Tuning a Minibinder Against a TetR/AcrR Family Regulator

A phenylalanine stands out from one helix of the target, a TetR/AcrR family transcriptional regulator from Bacillota, in a hydrophobic patch bordered by glutamates. A 65-residue minibinder covers this site with three helices.

Target sequence: MKQSDVQKKILDTVVTAMQENQNIEKLTNRQIAERAGVNSALINYYFKSKENLLLEAVNICMGNLFEDIIQRTSTEADPLRRLKEMIQGIVSLGYKHYPLVKISILNELSDGGIGTNKMIQPILKEIFQTEKSEYELKLIAAQLLLPLQVIFLNADSYQNYLQKDLKSVEEEQEMLVETIFKNLSLVQ

Starting binder: MKEEAAKKIRELIKKIMEKARNSDDLKEKRRLSALIFWIFFLAFLILTSGGPSASSILREMESSI

The predicted pose of the binder on its target:
């Protein structure tokens, strides 16, 4: 696919701001255009809306984030521990890239969060085998994922309510996940 | 095996982004953006062992494009 130099300039401005953890979602088309050195009408001309521009920039940033993730290693053989490590890692990385991941989670929840539920069904089947029905596994995934996503989207409120520094302290992010696993009886 | 899965995921991301750019439908763009977010989960699954779970998710994602 080809992009014009102006289209690329606008997109690169938003991508760079997201990589620098700026809350680009709050910027207007005019403010984005000023940063890019272009006329603000060109944002709607090339991208049709700010939402389309943000989604394309999110896609690029998430793809780049994948490259950072694959440098990590894990050797956990137990599927329940693998799921917990996965969720703890996702939560930690989400807080590290809060403005970017917030856009992705808002998009995911606009359709009920079903996609992420589906993604963990195979590992839940590995954990529970025939002990749980598909209905039970789908609800277990919802009970695990949706509270974490809602807490993430409302981090300032929940930091005050829980008296924790979730946005900055990885150990508190890990304990949040651990506590939810224990409360759902997802323990060895 | 991790390197081969990562190569496939990079190809999936590229395909998804190309299809999203070429779509005029915001609902389709949102669906495709959600697929890339789900790759985030897949990357962590590969990191934690890969196993049969990673292969199943990868096949489901390929079918969803």
């Amino acid at each position: 696919m080809k992009q014009s130099d102006v289209q690329k300039k606008i997109l690169d401005t938003v991508v760079t701001a997201m990589q620098e953890n700026q809350n680009i979602e709050k910027l207007t088309n005019r403010q984005i255009a000023e940063r890019a050195g272009v006329n603000s009408a060109l944002i709607n001309y090339y991208f049709k809306s700010k939402e389309n521009l943000l989604l394309e920039a999110v896609n690029i940033c998430m793809g780049n984030l994948f490259e950072d993730i694959i440098q990590r290693t894990s050797t956990e053989a137990d599927p329940l521990r693998r799921l917990k490590e996965m969720i703890q890692g996702i939560v930690s990385l989400g807080y590290k890239h809060y403005p970017l991941v917030k856009i992705s989670i808002l998009n995911e929840l606009s359709d009920g969060g079903i996609g992420t539920n589906k993604m963990i069904q195979p590992i839940l089947k590995e954990i529970f085998q025939t002990e749980k029905s598909e209905y039970e596994l789908k609800l277990i995934a919802a009970q695990l994922l949706l509270p974490l996503q809602v807490i993430f989207l409302n981090a300032d409120s929940y930091q005050n309510y829980l008296q924790k520094d979730l946005k900055s302290v990885e150990e508190e992010q890990e304990m949040l996940v651990e506590t939810i696993f224990k409360n759902l009886s997802l323990v060895q | 095996m991790k390197e081969e899965a990562a190569k496939k995921i990079r190809e999936l991301i590229k395909k998804i982004m190309e299809k999203a750019r070429n779509s005029d439908d915001l609902k389709e763009k949102r669906r495709l953006s959600a697929l890339i977010f789900w790759i985030f989960f897949l990357a962590f699954l590969i990191l934690t062992s890969g196993g049969p779970s990673a292969s199943s998710i990868l096949r489901e994602m390929e079918s969803s494009i």

All structures and outcomes here come from comparing computed models, not from measurement. Each candidate mutates the parent sequence, the best binder so far, and the partners named for a binder residue always belong to the target.

(1) Lysine goes in place of Leu26, a helix 2 residue that rests against target Glu51. The variant is predicted to bind far less avidly than the parent sequence and is dropped. No reliable pose emerges, and the old contact does not explain the loss, since lysine might have paired with the glutamate.

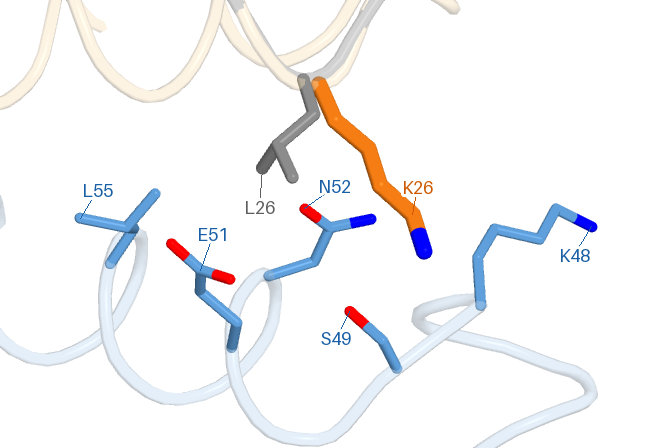
Lysine (orange) in place of Leu26 (gray), overlaid on the parent pose near target Lys48, Glu51 and Asn52 (blue). The close-ups each come from a single predicted structure, whose polar contacts are dashed; the description keeps to bonds found in a majority of the models.

(2) Helix 2 takes methionine in place of Lys29, which touches target Asn52, and asparagine in place of Phe41, which meets Met86, Ile90, Thr116 and Ile120. Predicted binding trails far behind that of the parent sequence. The binder's placement becomes uncertain. Burying a polar amide among hydrophobic groups is probably costly, although either mutation could be responsible.

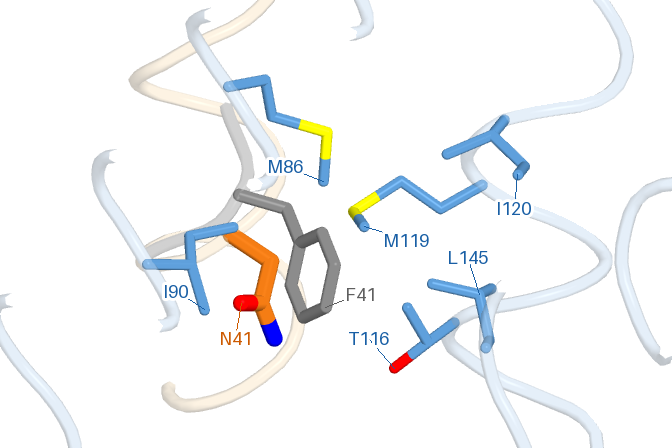
Asparagine in place of Phe41, with target Met86, Ile90 and Thr116.

(3) Leucine is tried in place of Thr48, which lies against target Arg82 from late in helix 2. The modelled binder performs like the parent sequence, which is retained. Leucine touches Met86 instead, apparently an even trade.

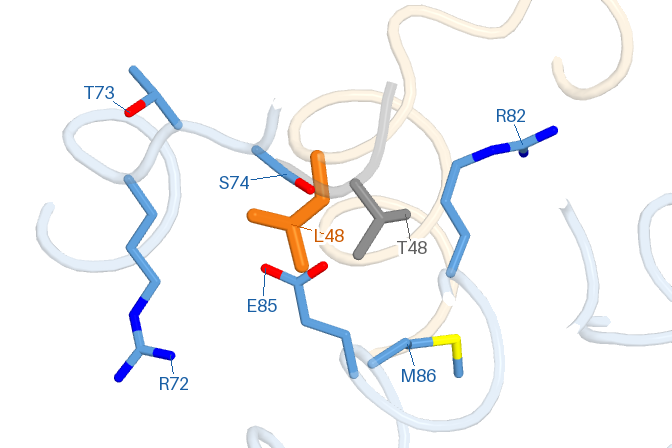
Leucine in place of Thr48, with target Arg82 and Met86.

(4) Aspartate goes in place of Arg30, which reaches from helix 2 to form a salt bridge with target Glu51 and a backbone hydrogen bond with Asn107. The mutation greatly hurts predicted binding. No dependable pose remains, plausibly because the new carboxylate repels Glu51.

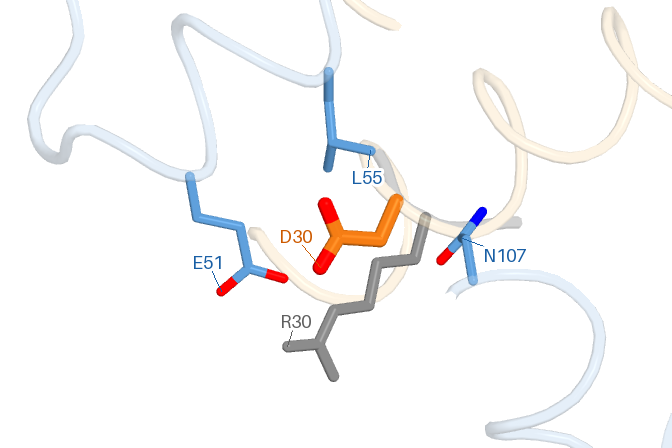
Aspartate in place of Arg30, overlaid on the parent pose near target Glu51 and Asn107.

(5) Valine is put in place of Phe41, in the pocket lined by target Met86, Ile90, Thr116 and Ile120. This variant is expected to bind about as well as the parent sequence and is not kept. Valine reaches only Ile90, and binder Trp38 loses its packing with Glu108. The pocket seems not to require an aromatic ring.

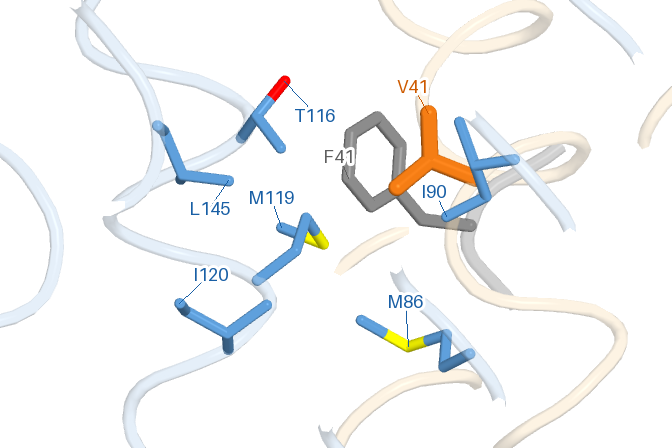
Valine in place of Phe41, with target Met86, Ile90 and Ile120.

(6) This candidate has leucine in place of Lys2 and valine in place of Phe37. The helix 1 lysine hydrogen-bonds to the target backbone at Ile70 and Arg72, while the helix 2 ring sits among Met62, Ser104, Ile105, Glu108 and Thr116. Computed binding falls short of the parent's. The pose is too uncertain to interpret, though lost hydrogen bonds or an underfilled pocket could contribute.

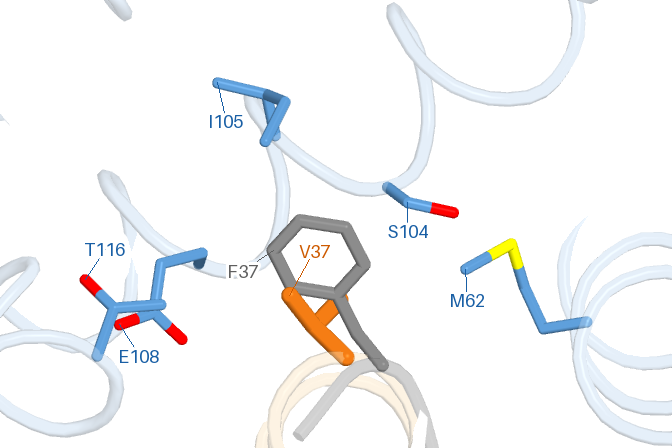
Valine in place of Phe37, with target Met62, Ile105 and Glu108.

(7) Helix 2 receives lysine in place of Arg30, the partner of target Glu51 and Asn107, and valine in place of Phe44, which covers Ile69, Met86, Gly89 and Ile90. In the model, the candidate matches the parent sequence without replacing it. Lysine only grazes Leu55, Asn107 and Ser110, and valine keeps Met86 and Ile90. Binder Met61 leaves target Met119, but a new salt bridge from binder Asp24 to target Lys48 may offset these losses.

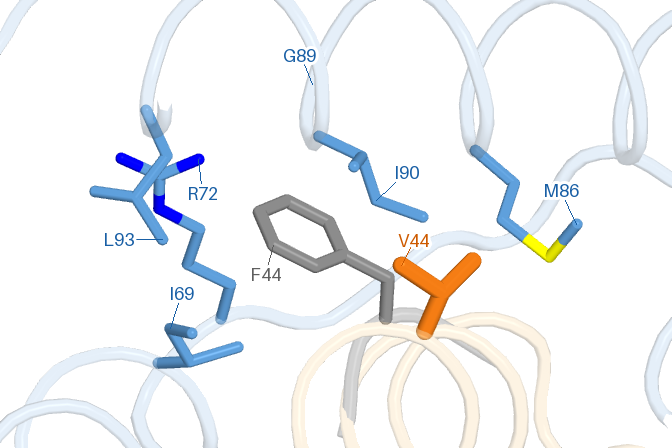
Valine in place of Phe44, with target Ile69, Met86 and Ile90.

(8) Tyrosine goes in place of Phe37, in the pocket between target Met62 and Ile105, and arginine in place of Glu60, which brushes Lys118 and Met119 from helix 3. The pair neither helps nor hurts predicted binding and is set aside. Tyrosine keeps all the ring's partners except Met62, arginine skims Lys118, and binder Met61 loses Met119. The pocket appears to tolerate an added hydroxyl.

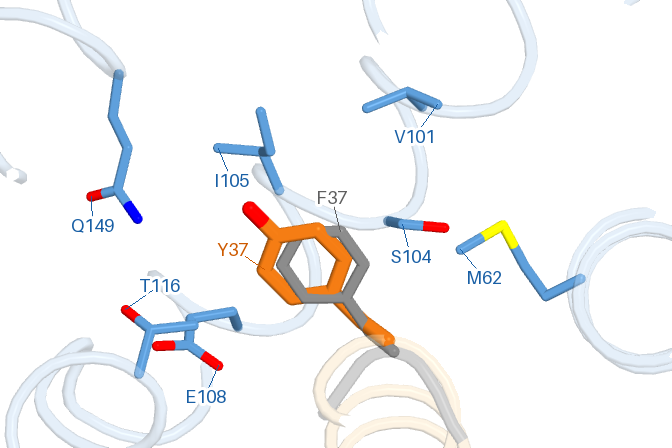
Tyrosine in place of Phe37, with target Met62, Ser104 and Ile105.

(9) Helix 2 takes tyrosine in place of Lys29, beside target Asn52, and threonine in place of Trp38, which hydrogen-bonds to Glu108 and lies over Gly115 and Met119. The variant is predicted to bind much less avidly than the parent sequence. It cannot be placed with confidence. Threonine may be too short to reach Glu108, but its effect cannot be separated from that of tyrosine.

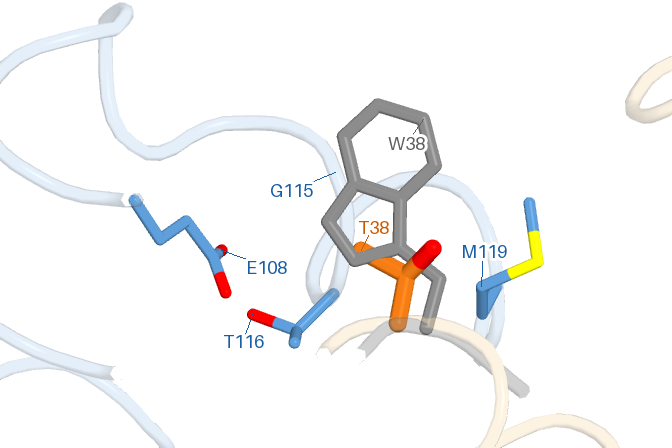
Threonine in place of Trp38, with target Glu108, Gly115 and Met119.

(10) Serine is tried in place of Leu45, a helix 2 neighbor of target Ile123. Modelled binding resembles that of the parent sequence, which stands. Serine touches Met86 instead, suggesting that a large hydrophobic group is dispensable here.

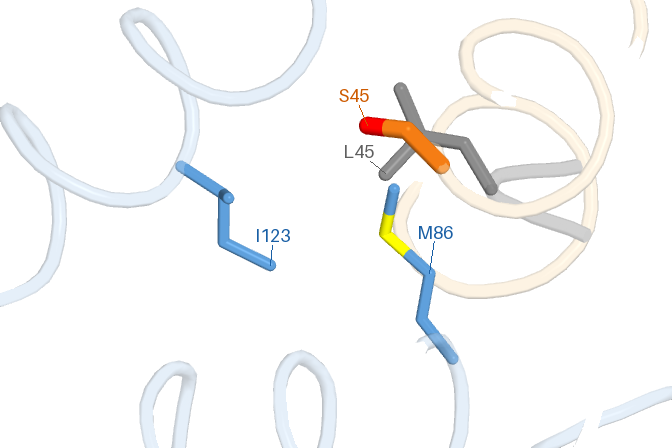
Serine in place of Leu45, with target Met86 and Ile123.

(11) Helix 1 receives leucine in place of Ile13, which contacts target Gly63 and Phe66. The candidate is predicted to perform like the parent sequence and is not adopted. Leucine keeps only Phe66, while binder Lys29 gains a salt bridge to target Glu56. Either isomer seems adequate to cover the ring.

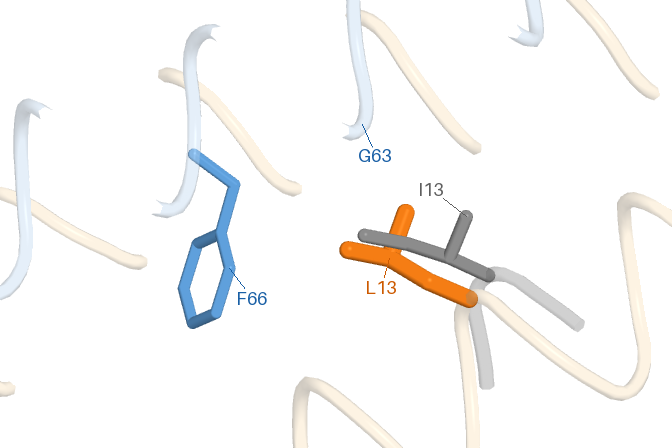
Leucine in place of Ile13, with target Gly63 and Phe66.

(12) Arginine goes in place of Trp38, whose indole donates a hydrogen bond to target Glu108 and covers Gly115 and Met119. The mutation greatly helps predicted binding, and this candidate becomes the parent sequence. Arginine forms a salt bridge with Glu108 while still lying across Gly115 and Met119. Binder Lys2 and Ile36 also gain packing with Ile70 and Met62, respectively. The likely advantage is a complementary charge on a chain long enough to preserve the nonpolar contacts.

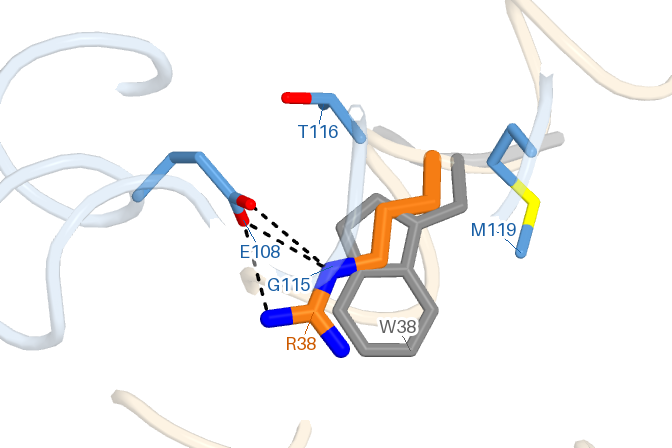
Arginine in place of Trp38, with target Glu108, Gly115 and Met119.

(13) Glycine is put in place of Ser49, which hydrogen-bonds to target Arg82 from the far end of helix 2. The variant is expected to bind about as well as the new parent sequence, which is retained. Glycine scarcely reaches Arg82, but binder Leu45 picks up Met86 and Ile123, perhaps compensating for the missing bond.

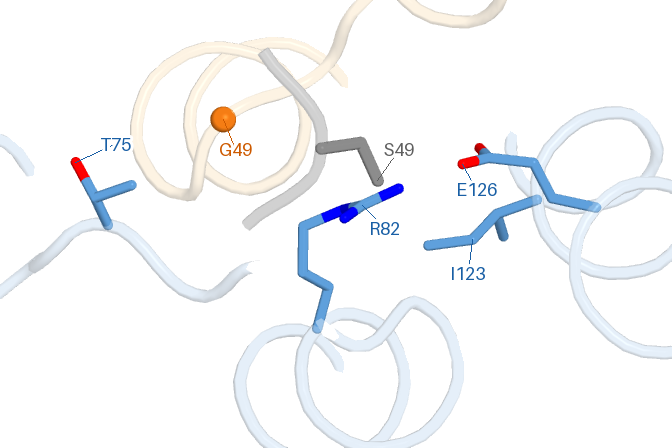
Glycine in place of Ser49, with target Arg82 and Ile123.

(14) This candidate has alanine in place of Ile9, which meets target Phe66 from helix 1, and leucine in place of Phe41, which now touches Met86, Ile90, Thr116, Met119 and Leu145. Predicted binding far surpasses that of the parent sequence, and both mutations are carried forward. Alanine still touches Phe66, and leucine keeps Ile90, Thr116 and Met119. Binder Ile46 gains Phe66 and Thr48 gains Glu85, while binder Ile36 loses Met62 and Phe40 loses Ile69. Smaller nonpolar groups may let the helices settle better, but neither mutation can be credited alone.

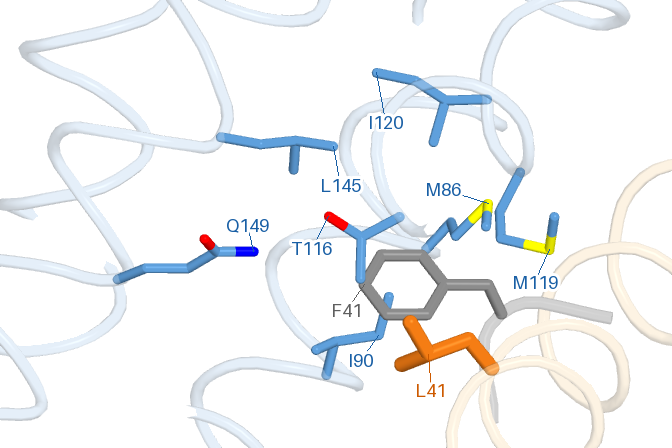
Leucine in place of Phe41, with target Ile90, Thr116 and Met119.

(15) Helix 1 takes histidine in place of Arg10, the salt-bridge partner of target Glu67. The modelled binder underperforms the parent sequence. Histidine touches Phe66 and hydrogen-bonds to Glu67, probably a weaker link than the ion pair. Binder Arg21 gains packing with Glu56, but binder Lys2, Phe37 and Leu41 all lose some of theirs.

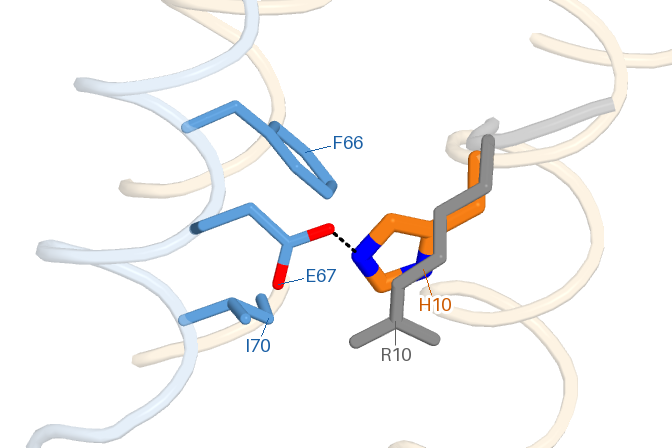
Histidine in place of Arg10, with target Phe66 and Glu67.

(16) Helix 2 receives lysine in place of Leu41, which contacts target Ile90, Thr116 and Met119, and phenylalanine in place of Leu47, which lies along the target loop from Arg72 to Ser74. Together they severely hurt predicted binding. Lysine keeps Met119 but abandons Ile90 and Thr116 for a salt bridge with Glu108, and binder Phe37 loses Glu108 and Thr116. The new phenylalanine meets Ile69 and Arg72, with a hydrogen bond between its backbone and that of Ser74. A charge at the hydrophobic pocket is the likelier cause, although it is not tested alone.

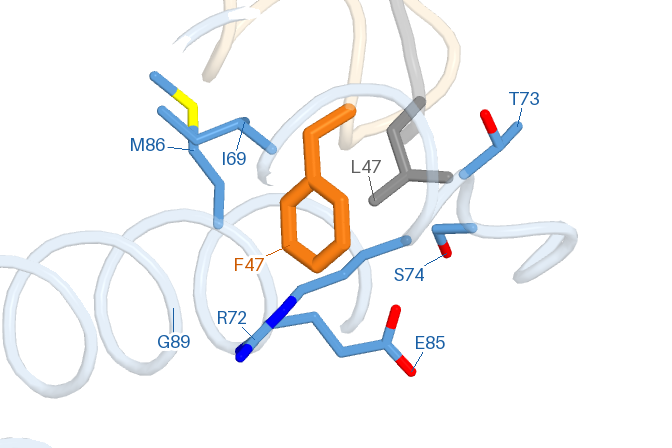
Phenylalanine in place of Leu47, with target Ile69, Arg72 and Ser74.

(17) Glutamate goes in place of Phe40, which touches target Met62, Leu65 and Leu93, and lysine in place of Ala43, a turn along helix 2 against Phe66 and Ile69. The variant is expected to bind far less avidly than the parent sequence. The pose shifts: glutamate lies against Gly63 and Phe66, lysine pairs with Glu67, and binder Lys2 and Ala9 lose Ile70 and Phe66, respectively. The binder presumably moves because burying these charges is unfavorable.

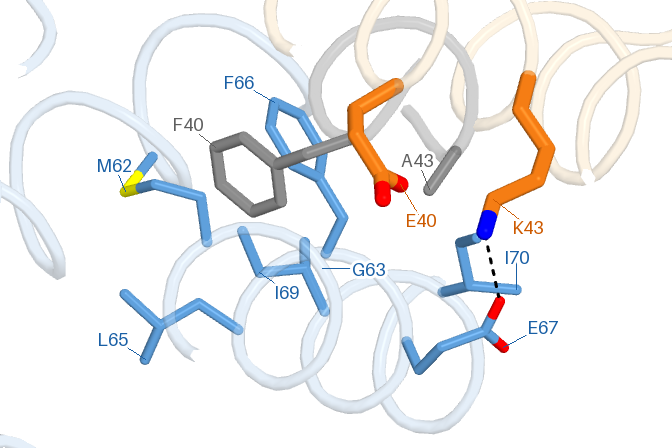
Glutamate in place of Phe40 and lysine in place of Ala43, with target Met62, Phe66 and Glu67.

(18) Methionine is tried in place of Ile36, which rests on target Asn59 from helix 2. Computed binding is similar to that of the parent sequence, which stands. Methionine reaches both Asn59 and Met62, and binder Arg21, Phe40 and Leu45 gain packing too. The contacts do not explain why no benefit follows.

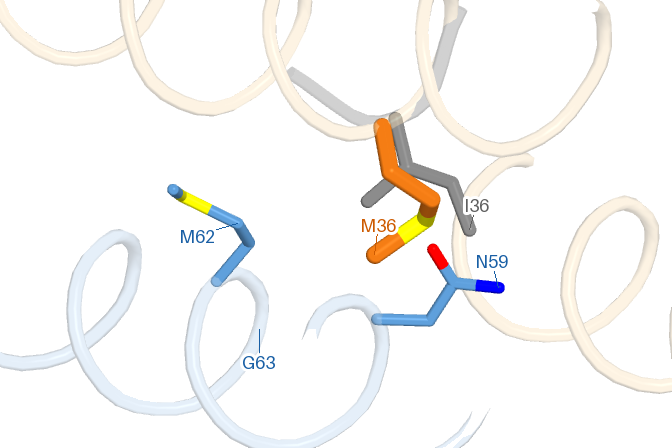
Methionine in place of Ile36, with target Asn59 and Met62.

The best design is candidate 14, with alanine in place of Ile9, arginine in place of Trp38 and leucine in place of Phe41. Its interface is modelled with confidence, and it is predicted to bind far better than the starting binder.

Final binder: MKEEAAKKARELIKKIMEKARNSDDLKEKRRLSALIFRIFLLAFLILTSGGPSASSILREMESSI

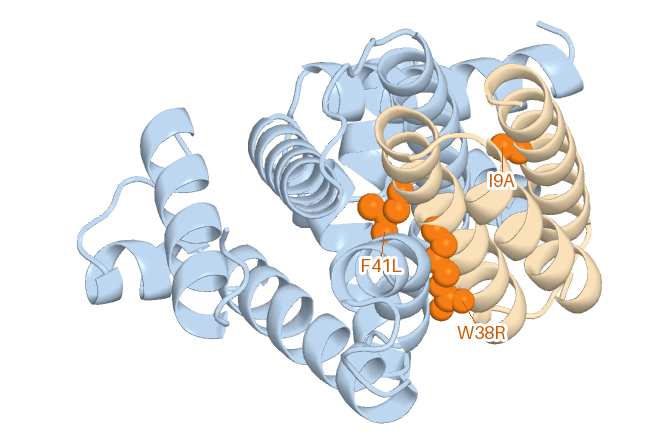
The final complex, with the target pale blue, the binder pale orange and the mutated side chains as orange spheres.

Against this target, the predictions favor a hydrophobic face on binder helix 2: an aromatic ring at 37 and nonpolar groups at 40, 41, 43 and 44, facing target Met62, Phe66, Ile69 and Ile90. Bulk is not the goal, since leucine at 41 combined with alanine at 9 fares better than the larger originals. Around this core they favor arginine at binder positions 38 and 10, opposite target Glu108 and Glu67, and a positive side chain at 30. Binder positions 13, 36, 45, 48 and 49 tolerate the alternatives tried.

The predictions disfavor lysine at binder position 26, aspartate at 30 and histidine at 10. On the weaker evidence of paired mutations, they also disfavor small residues at 37 and 38 and polar or charged ones at 40, 41 and 43, even when a new salt bridge forms. Added charge appears most useful where it leaves the hydrophobic packing intact.